The binder covers a largely hydrophobic surface of a peptidase from Dictyobacter, where strands and loops lie beside a helix rich in leucine and other nonpolar residues. All structures and outcomes here come from a structure prediction model rather than measurement, and real binding may differ.

Target sequence: MERMRIFSKRVVNPLVMRFAGSAHSPFAVVRHVGRRSGRTYATPLLLVPVADGFVIELTYGFAVDWYRNVVAAGHCTILWHGRAYECDAFEVVDPGTGLRTFPAILRFPLRMLGARDFVKMKMQ

Starting binder sequence: DKQEFLKLLFFTVDLMAMRALHALQEKGIELTEEQLGDLNYKIGVKALSLAHQYFEAKGITVPGEEPDKFAKMTPEELNEFFEEMKKEYKESQQ

The two are predicted to dock like this:
């Protein structure tokens, strides 16, 4: 966690984290519990809200620690726009469907940067 | 269309920064201050290139610098350019 905050302050914050007038920023944080450690971790995510939950882009696929942790626990907490949402029911979404949930202008950089793995989770 | 360009630019910066953070966290890698500066520079140049490429592909004249000029900017020049773009973006939100 400390490493993540230091990195974020040095790389992300100087480059600006503001979106062009959107109240629906696609950046959020997932809280997850380590499978082995039992400790709570916080990981930034790219997501968009949908009717009953969120669609999340998995930059490094489904083997990353945060995703494996939330699947093992069967739930997670999403922090988005100052609110906390308890989520479950993780379901893989195909690349085309996942990409189309994002605003049209954002699909280009996502495609060019190789976005292909998406998961949907439901708000409890 | 300068506002849409800035929206795309800053989203791309944030996306690339988030990806870099995830990669470093997964590998347990800690960068030096010099390496963090280099990463920040590479993110800035790439984000500008992608945003410019998007608008060129649509046949829209892109405000600002030409793509080959971005790669010639020093880290200081690039930072000043982004600070100016951030200022313009914040003013448009008021």
């Amino acid at each position: 966690m400390e490493r993540m905050r230091i990195f974020s302050k040095r790389v992300v914050n100087p480059l600006v984290m503001r979106f062009a007038g959107s109240a629906h920023s696609p950046f959020a944080v997932v809280r997850h519990v380590g499978r082995r450690s039992g400790r709570t971790y916080a990981t930034p995510l790219l997501l968009v809200p949908v009717a009953d939950g969120f669609v999340i882009e998995l930059t490094y696929g489904f083997a990353v620690d945060w995703y494996r942790n939330v699947v093992a626990a069967g739930h997670c907490t999403i922090l988005w726009h100052g609110r906390a949402y308890e989520c479950d029911a993780f379901e893989v979404v195909d690349p085309g469907t996942g990409l189309r949930t994002f605003p049209a202008i954002l699909r280009f950089p996502l495609r060019m940067l190789g976005a292909r793995d998406f998961v949907k989770m439901k708000m409890q | 269309d300068k506002q849409e360009f800035l929206k795309l630019l800053f989203f791309t910066v944030d996306l690339m920064a988030m990806r870099a953070l995830h990669a470093l966290q997964e590998k347990g890698i800690e960068l030096t201050e010099e390496q963090l500066g280099d990463l920040n520079y590479k993110i800035g140049v790439k984000a500008l290139s992608l945003a410019h490429q998007y608008f060129e592909a649509k046949g829209i004249t892109v405000p600002g610098e030409e793509p080959d000029k971005f790669a010639k900017m020093t880290p200081e020049e690039l930072n000043e350019f982004f600070e100016e773009m951030k200022k313009e973006y914040k003013e448009s939100q008021q």

The 94-residue minibinder starts with its first helix running from target Ile105 and Pro109, across Phe27, to Pro44 and Tyr60. Each round makes replacements in the parent, the best design so far, and is compared with it.

The predicted effect of A17N, M18L and K86F in round 1 is stronger binding. Binder Asn17 rests on target Val16, whereas alanine only grazed Val11. Binder Leu18 keeps methionine's contacts with target Phe27, Pro44 and Leu45 but not Leu46. Binder Phe86 trades a hydrogen bond to the target Pro14 backbone for packing on Arg18. The individual contributions are unresolved, and all three pass into the new parent.

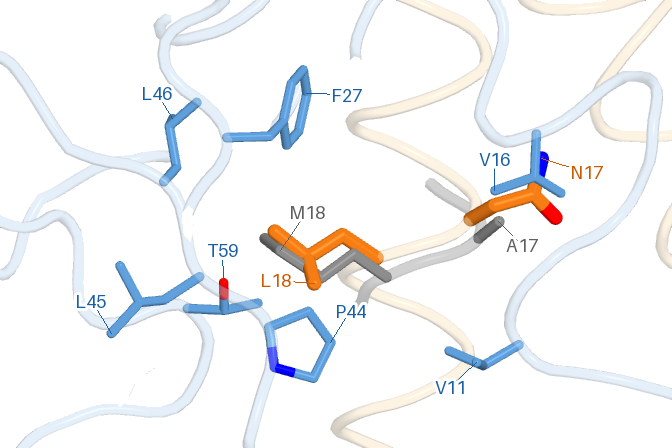
M18L and A17N near target Val16, Phe27, Pro44 and Leu45, with old side chains gray, new ones orange and target residues blue. The close-ups each come from a single predicted structure, whose polar contacts are dashed; the text follows the consensus of the predictions, so the two can differ.

Round 2, N40L with E83K, is predicted to be unfavorable for binding. Binder position 40 moves from target Ser8 to Val12, while Lys83 loses glutamate's salt bridge to target Arg18. That loss may outweigh the new nonpolar contact, and the parent stands.

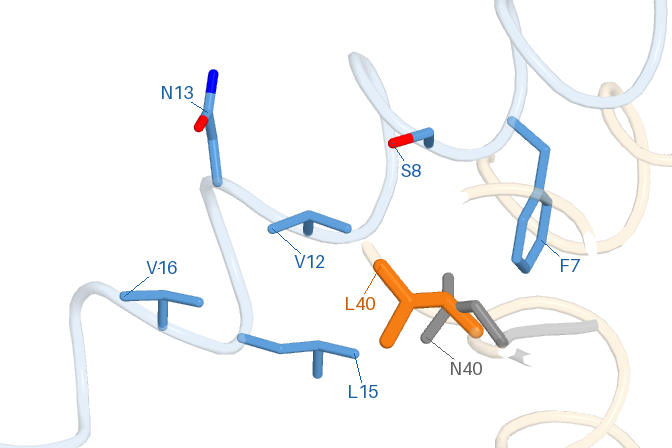
N40L near target Ser8 and Val12.

Should F10Y and L50V be adopted in round 3, the target is expected to be held more weakly. Binder Tyr10 only brushes target Phe19, against which phenylalanine packed. Binder Val50 adds target Pro109 to Phe108 and Met112, but the binder shifts as a whole. The loosened aromatic contact is a possible cause, and neither replacement is kept.

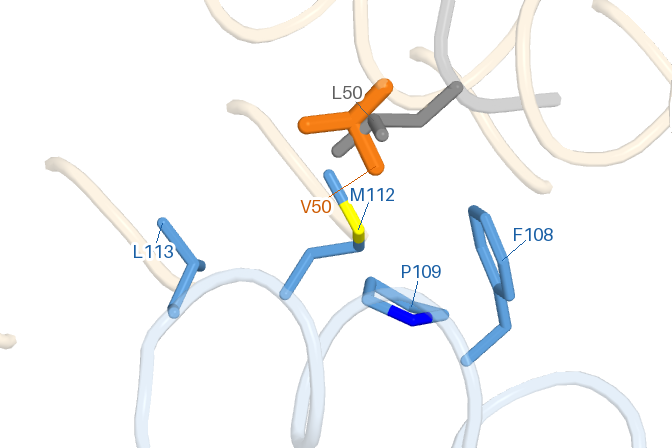
L50V beside target Phe108, Pro109 and Met112.

In round 4, F10M and Y54F severely compromise predicted affinity and are discarded. Binder Met10 loses target Phe19, whereas Phe54 retains tyrosine's contacts with target Ile105 and Phe108. Binder Thr12 and Leu50 also lose target Pro109 and Phe108, respectively. With round 3, this suggests that phenylalanine suits position 10, although neither round isolates it.

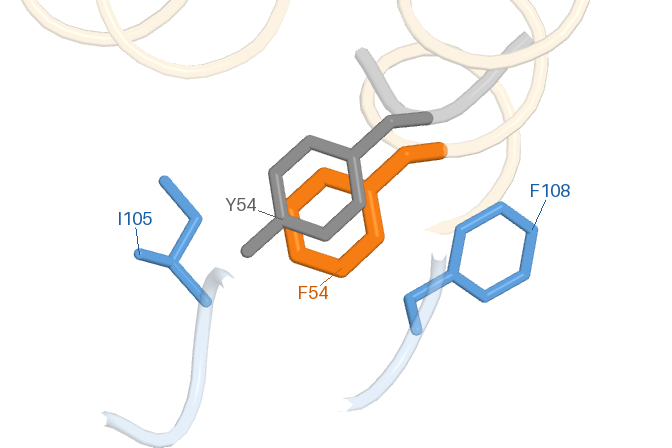
Y54F beside target Ile105 and Phe108.

By the model's reckoning, the round 5 variant, with T12V, N17A and F86E, binds more weakly than the parent. Binder Val12 touches target Pro109 as threonine did, but Ala17 and Glu86 give up target Val16 and Arg18. Despite its opposite charge, the glutamate forms no steady salt bridge. The lost packing may explain the decline, and the parent remains.

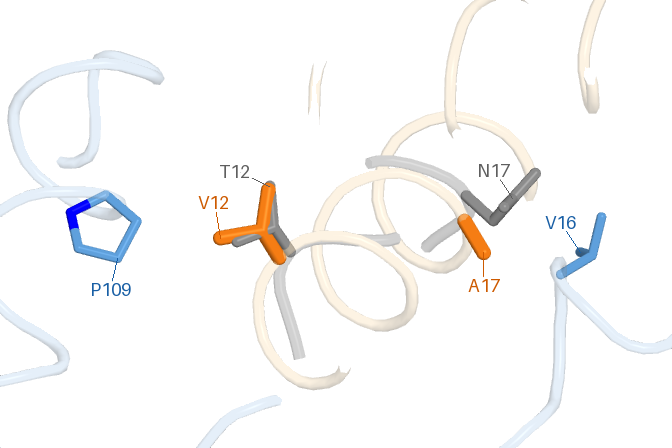
N17A and T12V with target Val16 and Pro109.

When D1S, L18E and F86E enter the binder in round 6, predicted affinity falls sharply. The model cannot place this variant reliably, and it is dropped. Binder Asp1 had no lasting contact and Phe86 lay on target Arg18, while Leu18 sat against target Phe27, Pro44 and Leu45. Burying a carboxylate in that nonpolar patch is probably costly.

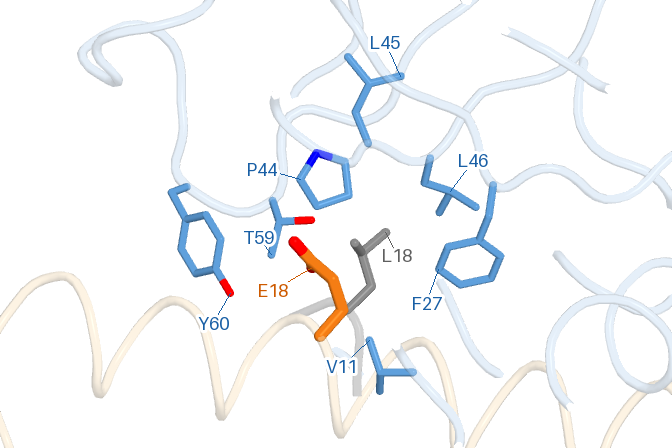
L18E near target Phe27, Pro44 and Leu45.

The expected effect of L8A and E33W in round 7 is much weaker binding, and the predicted binding mode is again uncertain. Alanine lacks the reach of binder Leu8, which covered target Ile105 and Pro109, and tryptophan cannot reproduce the salt bridge from binder Glu33 to target Arg5. Either loss could matter, and the parent is unchanged.

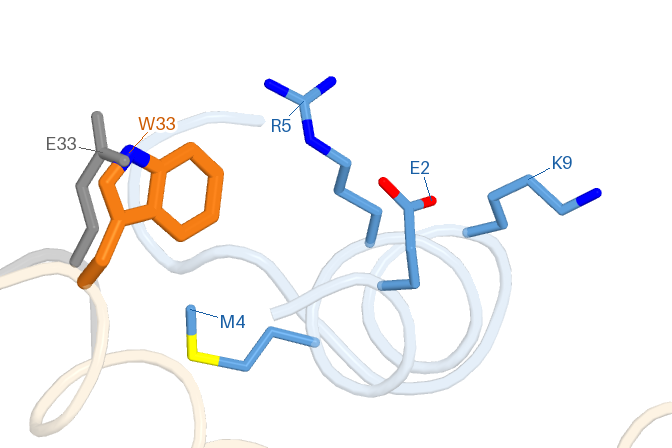
E33W near target Arg5.

For round 8, F11W with G37P, the modelled effect on binding is unfavorable. Binder Phe11 nestled among target Phe19, Pro26, Phe27, Leu46, Leu106, Pro109 and Leu110. Tryptophan keeps Pro26 and Leu106 but otherwise moves toward His24, Pro103 and Ile105 as the binder shifts, suggesting that it is too large. Binder Pro37 loses glycine's faint target contacts and may distort the second helix. Neither is retained.

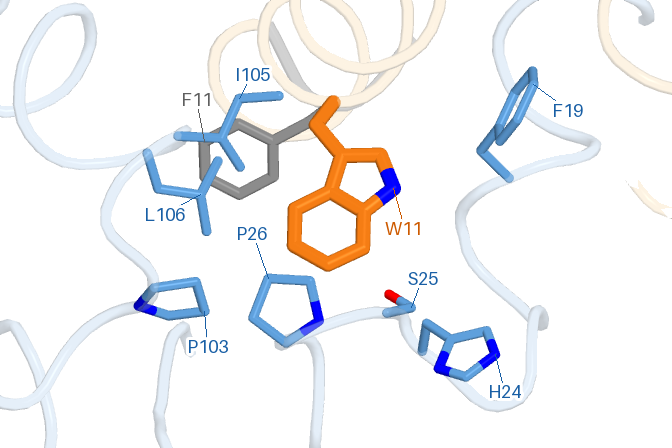
F11W among target His24, Pro26, Ile105 and Leu106.

Should round 9's V13F, E33P and E83K be adopted, a looser hold on the target is predicted. Binder Phe13 packs against target Leu15, which valine only skimmed, but the salt bridges from binder positions 33 and 83 to target Arg5 and Arg18 disappear, and the binder moves. The added packing apparently fails to compensate, so the parent stays.

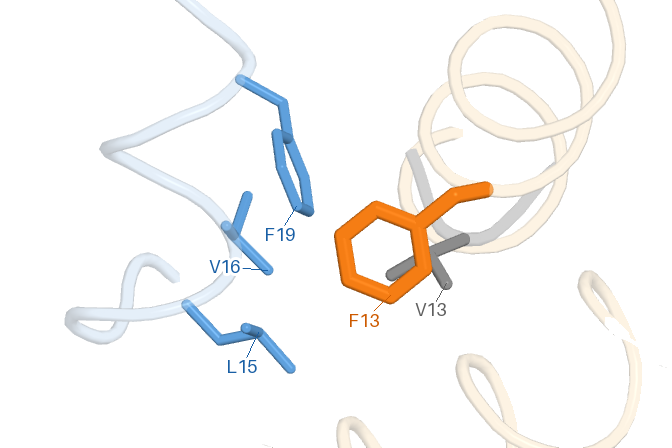
V13F near target Leu15 and Val16.

The round 10 replacements, L18E, H22E and F86E, greatly compromise computed affinity and are rejected. No dependable binding mode emerges. The set repeats two glutamates from round 6 and removes binder His22, which lay against target Tyr60 and hydrogen-bonded to the Pro44 backbone. Charge seems poorly suited to this mostly nonpolar region.

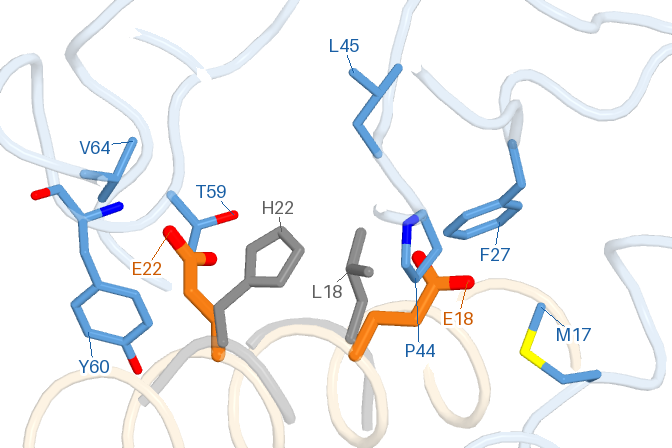
L18E and H22E, laid onto the earlier design's pose, near target Phe27, Pro44 and Tyr60.

By the model's reckoning, L50F with F86K in round 11 makes a far weaker binder than the parent, with no settled placement. A phenyl ring may crowd target Phe108 and Met112, where binder Leu50 fitted. Lysine at binder position 86 would also put a positive charge where phenylalanine met target Arg18. Both are set aside.

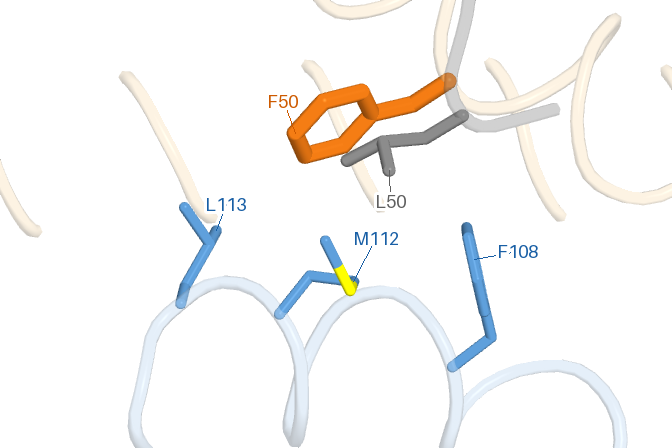
L50F beside target Phe108, Met112 and Leu113.

When K7Y and H22Y are introduced in round 12, predicted affinity rises. Binder Tyr7 keeps lysine's contact with target Phe19, adds Leu106 and His24, and hydrogen-bonds to the His24 backbone. Binder Tyr22 preserves histidine's target Tyr60 contact and Pro44 backbone bond, extends to Thr43, Thr59, Val64 and Trp66, and hydrogen-bonds to Trp66. Tyrosine's combination of ring and hydroxyl plausibly suits both sites. Although binder Arg19 loses its backbone hydrogen bond to target Tyr60, this variant becomes the parent.

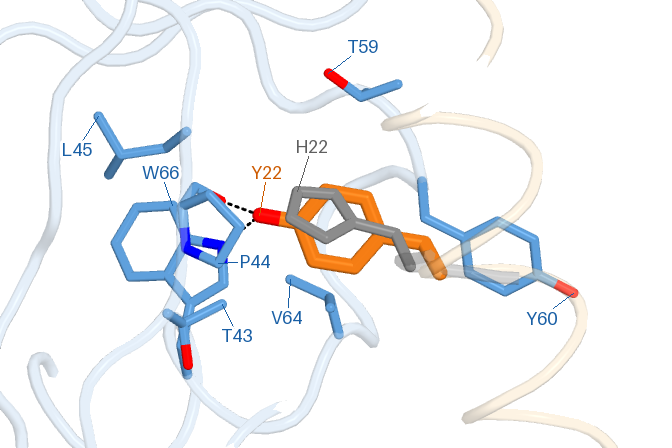
H22Y among target Pro44, Tyr60, Val64 and Trp66.

The computed effect of L36N and F86L in round 13 is that binding gets neither stronger nor weaker. Binder Asn36 lightly touches target Ser8 and Arg10, where leucine had no stable partner, and Leu86 has less contact with target Arg18 than phenylalanine did. A ring at position 86 therefore seems dispensable. The parent is retained.

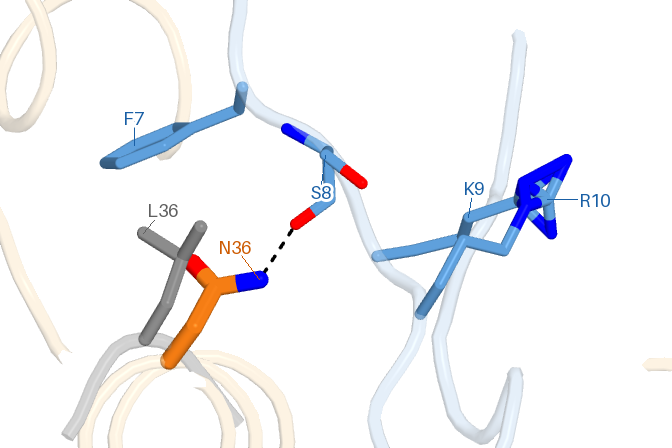
L36N near target Ser8 and Arg10.

Round 14, combining L8W, F11V and L50F, is computed to be strongly unfavorable, and the binder's position becomes uncertain. Valine probably underfills the hollow that held binder Phe11. The larger Trp8 and Phe50 may crowd target Ile105 and Pro109, and Phe108, Met112 and Leu113, respectively, where leucines had packed. None is carried forward.

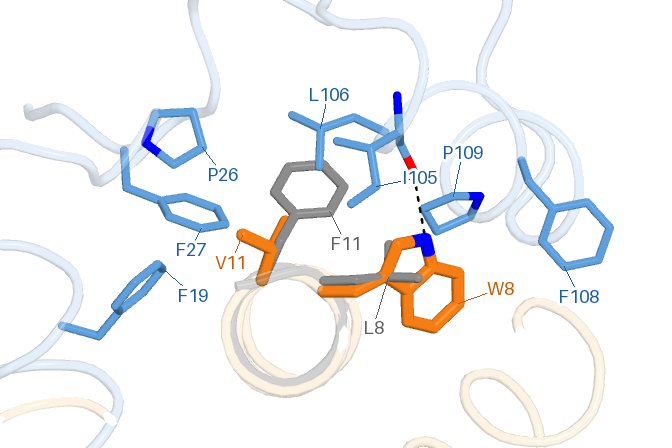
F11V and L8W near target Phe27, Ile105, Leu106 and Pro109.

Should L18R, R19K and E26K be adopted in round 15, the target is predicted to be held much more weakly. Binder Arg18 keeps target Phe27 and gains a backbone hydrogen bond to Tyr60, but loses Pro44, Leu45 and Thr59 as the binder shifts. Binder Lys19 reproduces arginine's contacts with target Thr59 and Leu113. Binder Lys26 removes a like-charge pairing with target Asp65 but loses Tyr60. Charge at position 18 is again a suspect, and the parent stands.

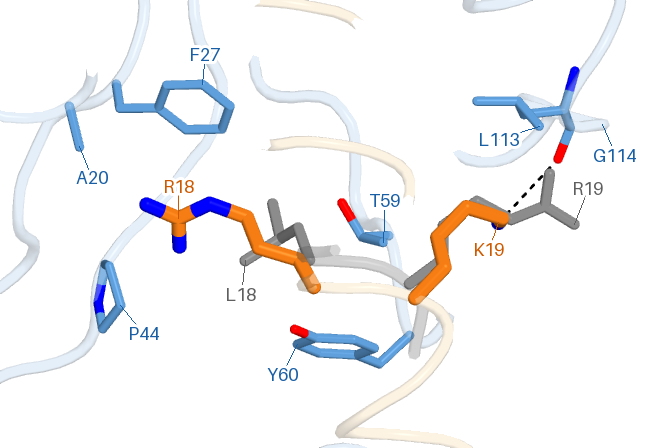
L18R and R19K near target Phe27, Thr59, Tyr60 and Leu113.

In round 16, Y7E, Y22A and A23I heavily compromise modelled affinity and are not kept. Binder Glu7 and Ala22 retain only glancing contacts with target Phe19 and Tyr60, respectively, while Ile23 meets Tyr60 as alanine did. Losing both tyrosines' packing and hydrogen bonds is the likeliest explanation.

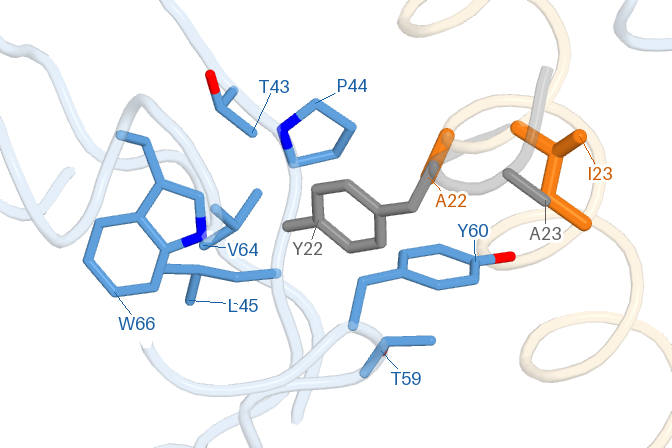
Y22A and A23I near target Pro44, Tyr60 and Trp66.

By the model's reckoning, the round 17 variant, with N40K, L50I and E65M, binds more strongly than the parent, which it succeeds. Binder Ile50 adds target Pro109 to leucine's contacts with Phe108, Met112 and Leu113. Binder Lys40 newly grazes target Pro14, position 65 remains out of contact, and Tyr7 loses its hydrogen bond to target His24. Isoleucine's shape may help, but valine also reached Pro109 in round 3, so that contact alone does not explain the gain.

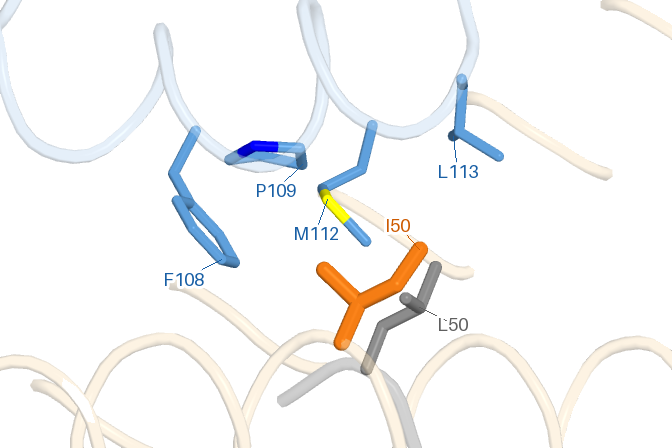
L50I against target Phe108, Pro109, Met112 and Leu113.

When Q3N and K90E are introduced in round 18, predicted affinity holds. Binder position 3 has no steady target contact either way, and position 90 exchanges faint contacts with target Gly21 and Ser22 for one with Arg18. Both appear peripheral, and the parent is unchanged.

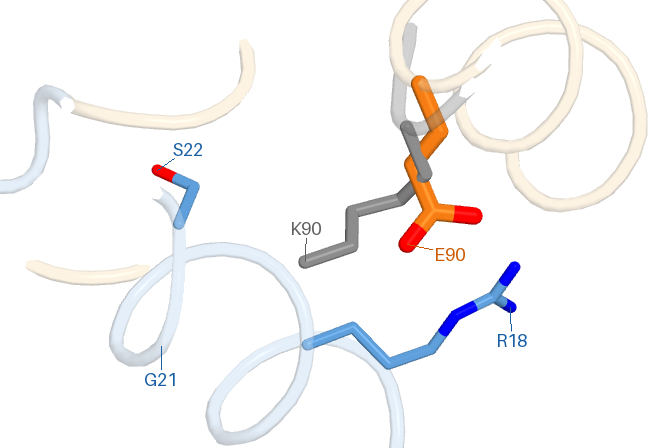
K90E near target Arg18, Gly21 and Ser22.

The best design overall is that of round 17, carrying K7Y, A17N, M18L, H22Y, N40K, L50I, E65M and K86F. It is predicted to bind far better than the starting design, with a confidently modelled interface.

Final binder sequence: DKQEFLYLLFFTVDLMNLRALYALQEKGIELTEEQLGDLKYKIGVKALSIAHQYFEAKGITVPGMEPDKFAKMTPEELNEFFEEMFKEYKESQQ

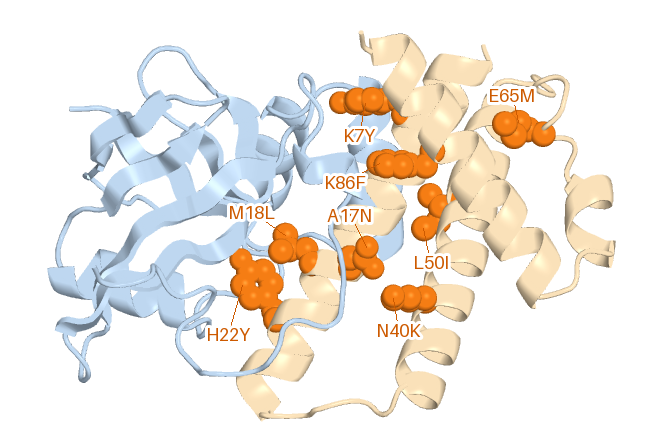
The whole final complex, with the target pale blue, the binder pale orange and side chains that differ from the start as orange spheres.

The predictions favor a binder whose first helix presents well-sized nonpolar side chains: Phe11 in the hollow around target Phe27 and Leu110, Leu18 over Phe27, Pro44 and Leu45, Leu8 on Ile105 and Pro109, and Phe10 on Phe19. Tyrosines flank this core, with binder Tyr7 near target Phe19 and Leu106, and Tyr22 hydrogen-bonding to target Trp66 and the Pro44 backbone. On the second helix, the predictions favor isoleucine or leucine at position 50, against target Phe108 and Met112. At the rim, binder Glu83 pairs with target Arg18, and position 86 accepts phenylalanine or leucine.

The predictions disfavor charge at binder positions 18 and 86, resizing Leu8 or Phe11, phenylalanine at 50, removing the two tyrosines, and giving up the glutamates at 33 and 83. Because replacements were always tested in groups, each of these preferences is an inference.